Biochemist: The target is an HTH arsR-type domain-containing protein from Alphaproteobacteria.

Target sequence: MQKLFKALASEPRRRILSYLAAEPLTVGEIADNFEMTLPSISRHLALLKEAGLVREQKRGQYVLYSLAKERLADQLYEFLAPFCPDAQRITDERGRKGGRSKARALN

Starting nanobody, numbered sequentially along the chain: QVQLVESGGGLVQAGGSLRLSCAASGFTSSPITMGWYRQAPGKEREFVAAILVVLGLTYYADSVKGRFTISRDNAKNTVYLQMNSLKPEDTAVYYCAVFLLVTVGGVTVYAYWGQGTQVTVSS

Computed backbone of the complex, before any changes:
């Protein structure tokens, strides 16, 4: 899925996901681990939510974010399981054993 | 330059165990996912297991769940596949795979493959 990898392409978003892998957190709790503004963290969370990787839940006056582990697993498995590069030759284009292929989305 | 070196394959009796290793080097950026695929004679290459590097989350094909465990050495770009309770059906060439994100002009995922290591499970 293009949305999955676009979301994972940003180092800050990967770090946010690693914090949420341990426990659900509010925006303020996430921001305590960054040298970034709350609006900037919130923008990253919005992109992660659009990709389906995080969930929001209101707890009184706070919003609690959690990792959508099942959705992340499904999206990643959909990419990995049917991935089938050219099996006839596995050669690195740079002259090493093994190879490189451009992955593509499958639907 | 990217290098993937698999080791640990061999011949083992059914019910036995093997541990595969894949040492990955030469990456310009951290891998997003590392994993294992296998190909038995006359069959298509199939997914076995993967680890999402940044989160440490693991994924398995149904045929190996409960028997195989993927893990990674945090200090090295080395991924392992512990294979327990091996069956003749597990006989295959096992390939290490590493997936990189490249963000030049967009987001592209590249897959790099090792040369493979033979696992043979005798009955």
């Amino acid at each position: 899925m293009q949305k999955l990898f676009k979301a994972l392409a940003s180092e800050p978003r990967r770090r946010i996901l690693s914090y949420l892998a341990a426990e659900p957190l509010t925006v303020g709790e996430i921001a305590d681990n960054f040298e970034m503004t709350l609006p900037s963290i919130s923008r990253h969370l919005a992109l992660l939510k659009e990709a389906g990787l995080v969930r929001e839940q209101k707890r009184g006056q706070y919003v609690l974010y959690s990792l959508a582990k099942e959705r992340l697993a499904d999206q990643l498995y959909e990419f990995l399981a049917p991935f089938c590069p050219d099996a006839q030759r596995i050669t690195d284009e740079r002259g090493r054993k093994g190879g490189r292929s451009k992955a593509r989305a499958l639907n | 330059q990217v290098q993937l070196v698999e080791s640990g394959g061999g011949l083992v009796q059914a019910g036995g165990s093997l541990r595969l290793s894949c040492a990955a080097s030469g990456f310009t950026s951290s891998p997003i996912t590392m994993g294992w695929y296998r190909q038995a004679p006359g069959k298509e290459r199939e997914f076995v297991a993967a680890i999402l590097v940044v989160l440490g989350l693991t994924y398995y094909a149904d045929s190996v769940k409960g028997r195989f465990t993927i893990s990674r050495d945090n200090a090295k770009n080395t991924v392992y596949l512990q294979m327990n309770s091996l069956k003749p059906e597990d006989t295959a060439v096992y390939y290490c795979a590493v997936f990189l994100l490249v963000t030049v002009g967009g987001v592209t995922v590249y897959a790099y493959w090792g040369q493979g290591t033979q696992v043979t499970v005798s009955s």

Structural biologist: The structures and changes in binding described here are all predictions, not measurements.

Biochemist: What does p.Gly105Ser do in the binder's CDR3?

Structural biologist: Gly105 has no consistent contact with the target. Predicted binding stays about the same, so the starting design is kept. Serine only grazes the target's Asn107, and a new backbone hydrogen bond between binder Val107 and target Leu106 brings no evident benefit.

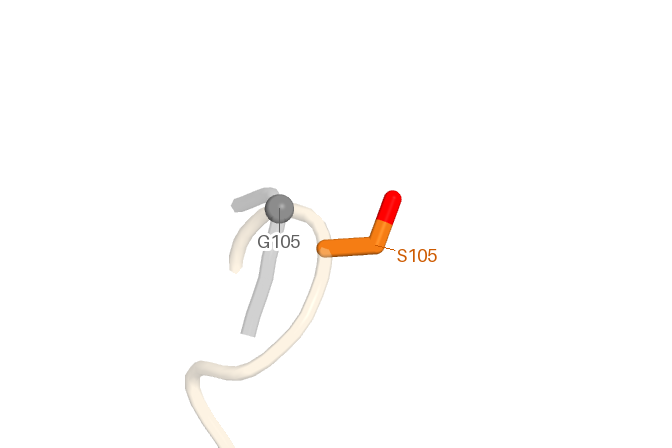
The p.Gly105Ser site, with no target residue near enough to draw; close-ups show old side chains gray, new ones orange and target residues blue. The close-ups each come from a single predicted structure, whose polar contacts are dashed; the text counts only contacts that most of the models share.

Biochemist: And p.Leu55Phe, in CDR2?

Structural biologist: Leu55 rests against Leu17 and Ser18 on a target helix. The mutant is predicted to bind more weakly and is dropped. It cannot be placed reliably, so crowding by the larger ring is only a guess.

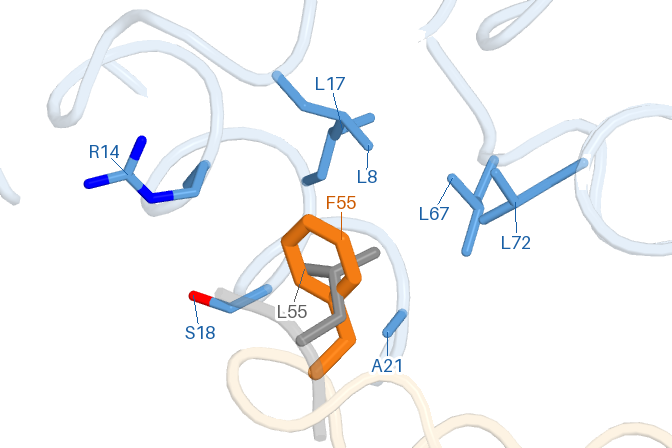
The p.Leu55Phe site, with target residues including Leu17, Ser18 and Ala21.

Biochemist: What about p.Tyr59Leu, also in CDR2?

Structural biologist: Tyr59 lies against the target's helical Ala73 and Leu76. The substitution gives a large predicted gain, making this the best design so far. Leucine keeps both partners and adds target Tyr77. Binder Leu57 now reaches target Lys69 and Ala73, and binder Arg45 meets target Pro85. A smaller, nonpolar side chain probably lets CDR2 settle closer to the helix.

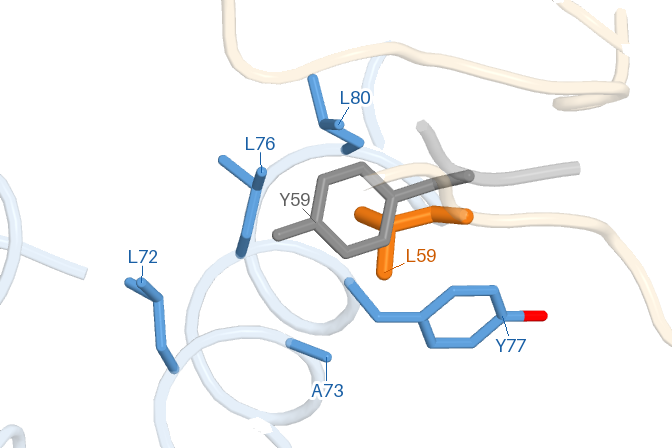
The p.Tyr59Leu site beside target Ala73, Leu76 and Tyr77.

Biochemist: Building on that, what does p.Ala111Val do?

Structural biologist: Ala111, in CDR3, touches the target's loop residue Phe83. Computed binding hardly moves, and alanine stays. Valine's extra carbons find no partner beyond that same ring.

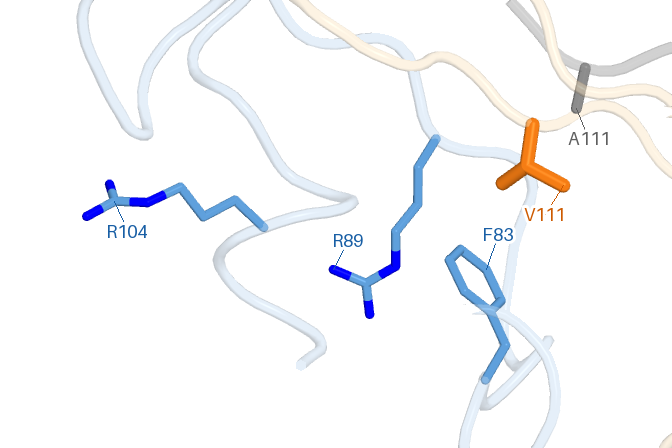
The p.Ala111Val site with target Phe83, Arg89 and Arg104.

Biochemist: How do p.Thr33Ala and p.Val54Thr fare together?

Structural biologist: Thr33 in CDR1 contacts target Leu80, and Val54 in CDR2 contacts target Arg14. This mutant is a poorer predicted binder and is set aside. Ala33 has no steady partner, and Thr54 only brushes target Ser18. Binder Ile32 also loses target Leu8, and binder Leu55 loses target Ser18. Reduced packing may explain it, but neither substitution can be blamed alone.

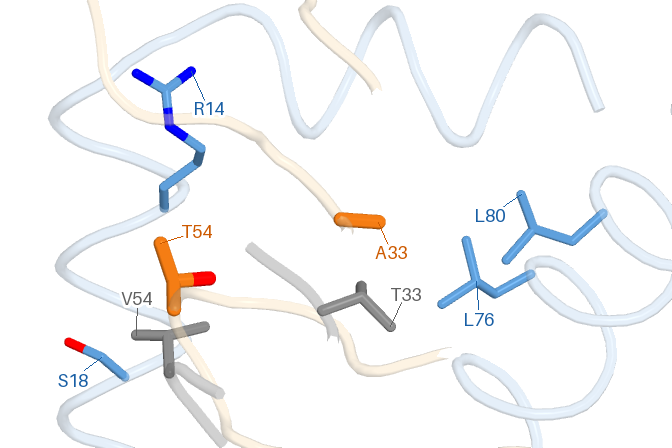
The p.Thr33Ala and p.Val54Thr sites with target Arg14, Ser18, Leu76 and Leu80.

Biochemist: What happens with p.Leu101Met in CDR3?

Structural biologist: Leu101 covers the target's helical Phe5, Leu8 and Ala9. Predicted binding is essentially unchanged, so leucine remains. Methionine, similarly hydrophobic, covers the same patch, although binder Leu57 slips off target Lys69.

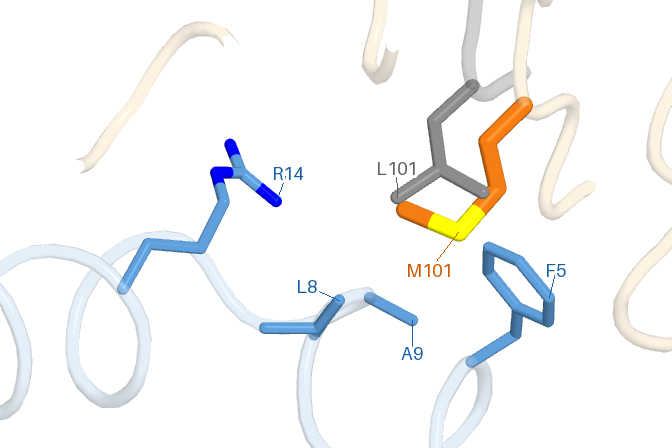
The p.Leu101Met site with target Phe5, Leu8, Ala9 and Arg14.

Biochemist: And p.Leu59Met?

Structural biologist: Leu59 sits against target Ala73, Leu76 and Tyr77. The mutant is expected to bind about as well as the best design so far, which stands. Methionine trades target Tyr77 for Leu80, suggesting that either medium-sized nonpolar side chain suits this surface.

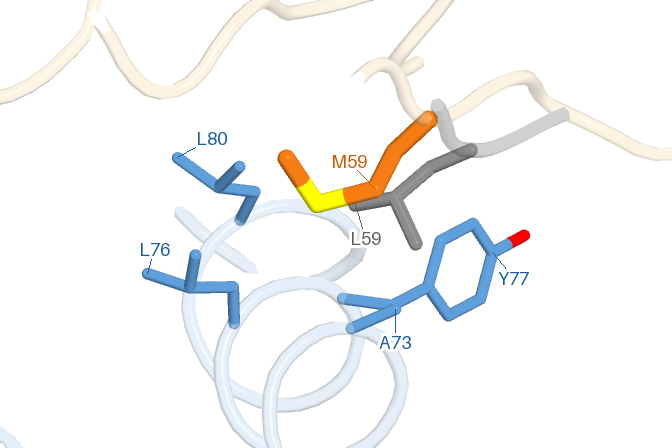
The p.Leu59Met site with target Ala73, Leu76, Tyr77 and Leu80.

Biochemist: What does p.Tyr110Pro do in CDR3?

Structural biologist: Tyr110 only skims Arg100 and Arg104 near the target's C-terminus. There is no clear predicted gain or loss, and tyrosine stays. Proline makes no lasting contact, the binder shifts, and its Val109 loses a backbone hydrogen bond to target Ala103. That bond may contribute little.

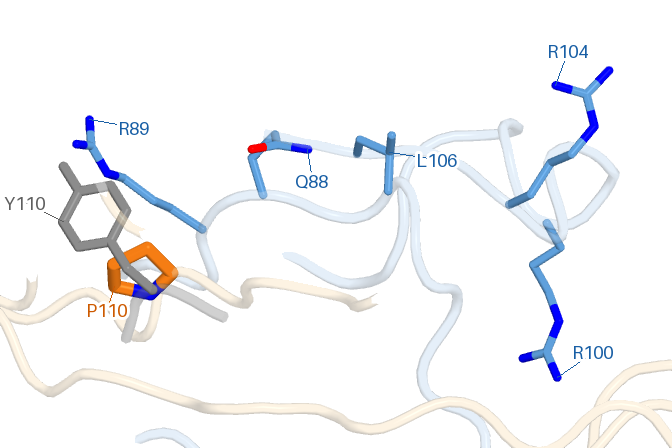
The p.Tyr110Pro site, with target residues including Arg100 and Arg104.

Biochemist: How about p.Phe99Leu, in the same loop?

Structural biologist: Phe99 nestles among the target's Phe79, Leu80 and Phe83. Computed binding goes down, so phenylalanine is retained. Leucine reaches only Phe79 of the three. Binder Thr33 moves from target Leu80 to Leu76, and binder Ile32 loses target Leu8. The broad ring seems needed to span this hydrophobic cluster.

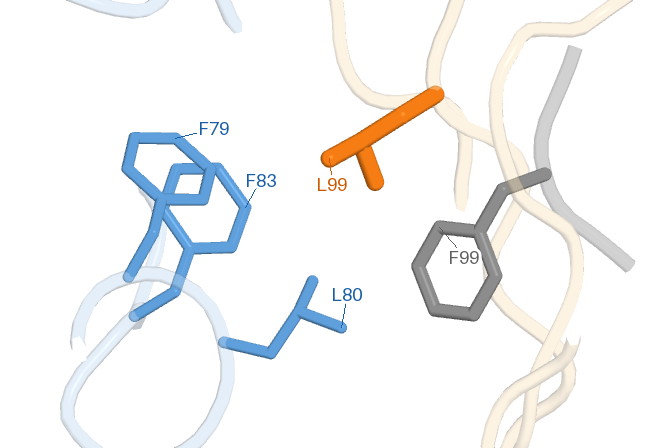
The p.Phe99Leu site with target Phe79, Leu80 and Phe83.

Biochemist: What comes of p.Leu101Val?

Structural biologist: Leu101 contacts target Phe5, Leu8 and Ala9. Predicted binding holds roughly level, and the substitution is not adopted. The shorter valine keeps only target Ala9, while binder Ile32 picks up target Arg14, perhaps compensating.

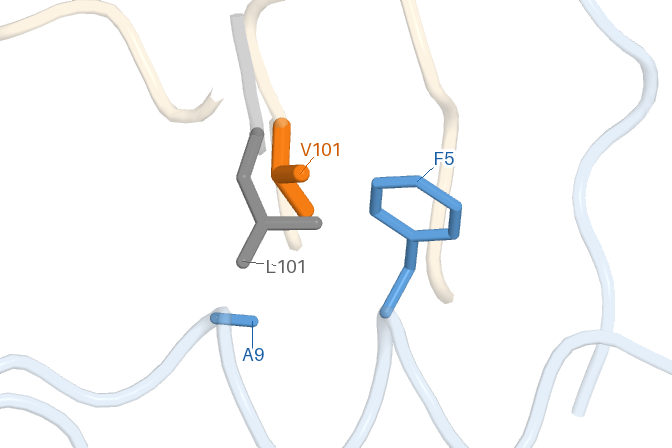
The p.Leu101Val site with target Phe5 and Ala9, the old binder overlaid on the new pose.

Biochemist: And p.Leu101Trp?

Structural biologist: This replaces the same leucine on the same patch. The mutant is a comparable predicted binder, so Leu101 stays. Tryptophan touches target Leu8, Ala9 and Arg14. Binder Val109 and Trp113 gain hydrogen bonds to target Arg104 and Ser101, respectively, while binder Ile32, Thr33 and Thr103 lose contacts. The position appears to accept hydrophobic side chains of quite different sizes.

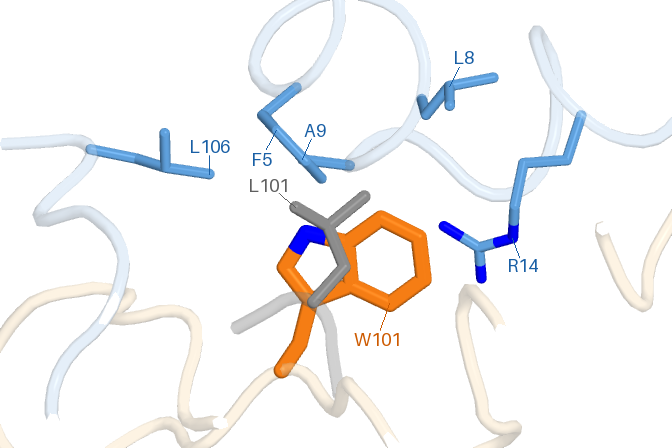
The p.Leu101Trp site near target Leu8, Ala9 and Arg14, the old binder overlaid on the new pose.

Biochemist: What about p.Val109Trp in CDR3?

Structural biologist: Val109 lies against target Phe5 and Phe79, with a backbone hydrogen bond to target Ala103. Computed binding is much the same, and valine is kept. Tryptophan meets target Phe5 and Leu8 in a shifted pose. Binder Ile32 swaps target Leu8 for Arg14, and binder Thr33 and Leu101 each lose a contact. The bulk seems to redistribute packing without improving it.

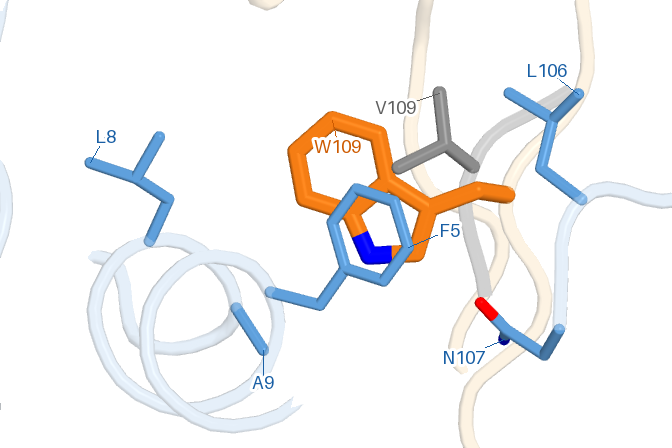
The p.Val109Trp site near target Phe5 and Leu8, the old binder overlaid on the new pose.

Biochemist: How does p.Tyr110Leu fare?

Structural biologist: Tyr110 has just its glancing contacts with target Arg100 and Arg104. No real change in binding is predicted, so the best design so far stands. Leucine finds no stable partner, and the backbone bond from binder Val109 to target Ala103 again disappears without apparent cost.

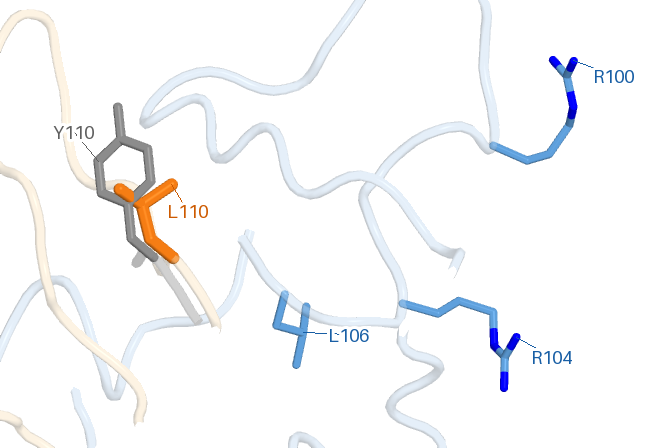
The p.Tyr110Leu site with target Arg100, Arg104 and Leu106.

Biochemist: And p.Thr108Ser with p.Tyr110His?

Structural biologist: Thr108 leans on target Lys102, while Tyr110 skims those two arginines. Expected binding is similar, and neither substitution is kept. Ser108 grazes target Arg104 and Ala105, and His110 contacts target Ala103. Binder Thr103 loses target Ala9, and binder Val109 loses its backbone bond. Contacts with the target's tail look largely interchangeable.

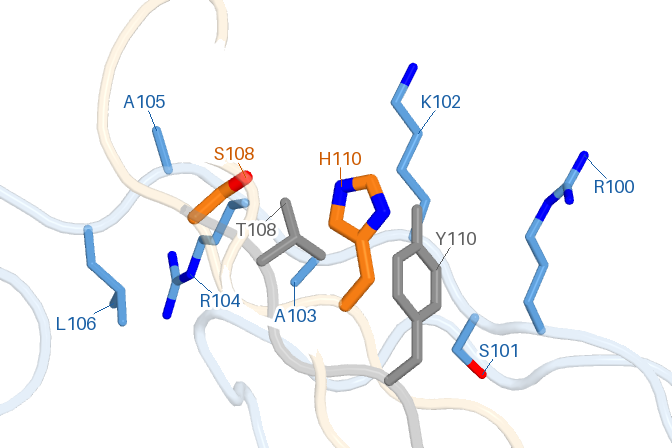
The p.Thr108Ser and p.Tyr110His sites along target Arg100 to Leu106.

Biochemist: What does p.Leu55Lys do?

Structural biologist: Leu55 still rests on target Leu17 and Ser18. There is a large predicted loss, and the mutant is discarded. No dependable pose emerges to explain it, though a long, charged side chain would plausibly be costly to bury on this mostly nonpolar surface.

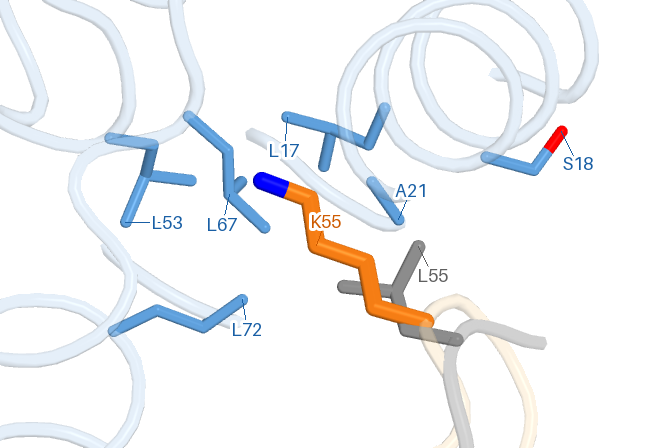
The p.Leu55Lys mutant overlaid on the earlier pose, near target Leu17, Ser18 and Leu67.

Biochemist: And p.Leu55Thr?

Structural biologist: The starting point is again leucine against target Leu17 and Ser18. This mutant is predicted to bind more tightly and becomes the best design so far. On the target, threonine keeps Leu17, leaves Ser18, and adds Ala21 and the strand residue Leu67. Given the phenylalanine and lysine results, a compact, uncharged side chain seems to fit best.

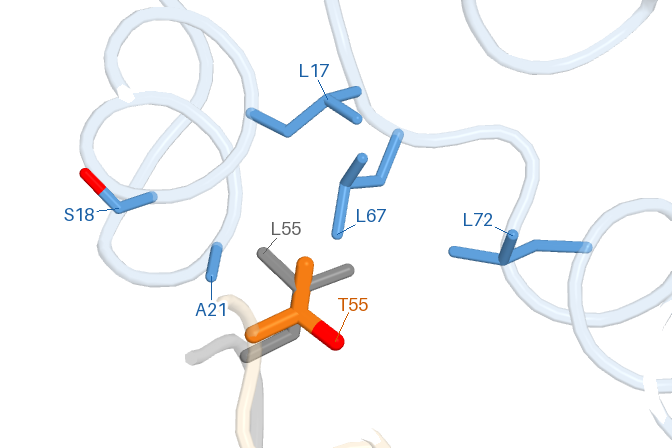
The p.Leu55Thr site beside target Leu17, Ala21 and Leu67.

Biochemist: From there, what about p.Ser30Asn with p.Thr33Ile in CDR1?

Structural biologist: Ser30 has no regular partner, and Thr33 touches target Leu80. Computed binding goes up, and both substitutions carry forward. Asn30 also lacks a partner, whereas Ile33 bridges target Phe5, Leu76 and Leu80. Binder Leu59 gains target Leu80, while binder Tyr37 loses target Phe83. Isoleucine's added hydrophobic surface is a plausible reason, but no mutant separates the two substitutions.

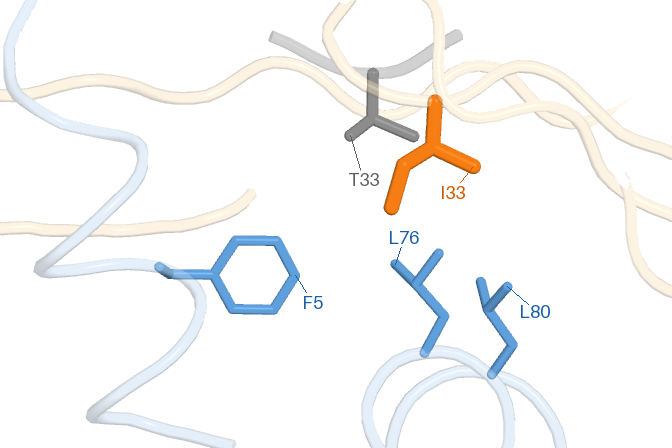
The p.Thr33Ile site with target Phe5, Leu76 and Leu80.

Biochemist: What happens with p.Leu52Gly in CDR2?

Structural biologist: Leu52 presses against the target's helical Leu72 and Leu76. The mutant is expected to be a much weaker binder, so leucine stays. Its pose is too uncertain to assign contacts, but removing the side chain may leave a cavity and loosen the loop.

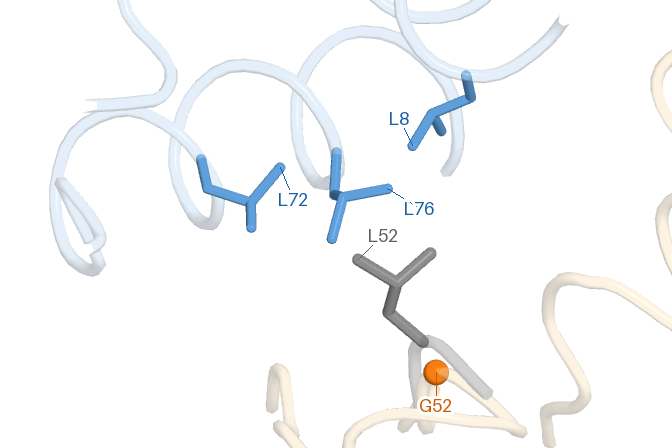
The p.Leu52Gly mutant overlaid on the earlier pose, with target Leu8, Leu72 and Leu76.

Biochemist: Which design comes out best overall?

Structural biologist: The one carrying p.Ser30Asn, p.Thr33Ile, p.Leu55Thr and p.Tyr59Leu. It is a far better predicted binder than the starting nanobody, with a confidently modelled interface.

Its sequence: QVQLVESGGGLVQAGGSLRLSCAASGFTSNPIIMGWYRQAPGKEREFVAAILVVTGLTLYADSVKGRFTISRDNAKNTVYLQMNSLKPEDTAVYYCAVFLLVTVGGVTVYAYWGQGTQVTVSS

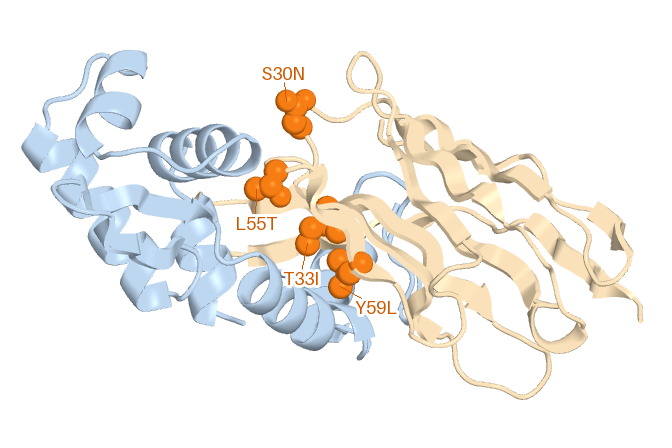
The whole final complex, with the target pale blue, the binder pale orange and side chains that differ from the start as orange spheres.

Biochemist: So what does this target want from a binder?

Structural biologist: The predictions favor well-fitted hydrophobic packing on its helices. Along target Leu72 to Leu80, they favor binder Leu52, leucine or methionine over tyrosine at 59, and the aromatic Phe99. Binder Ile33 links that surface to target Phe5, though its predicted gain is seen only alongside Asn30. At binder position 55, facing target Leu17, Ala21 and Leu67, small, neutral threonine is preferred. Binder Phe47 and Leu57 add packing, and Tyr37 hydrogen-bonds to the backbone of target Leu80, but no mutant tests those three.

Binder position 101 tolerates varied hydrophobic side chains, and the substitutions at 105 and 108 to 111 make little predicted difference. The predictions argue against a bulky ring or lysine at 55, stripping the side chain from 52, shrinking Phe99 to leucine, and pairing alanine at 33 with threonine at 54.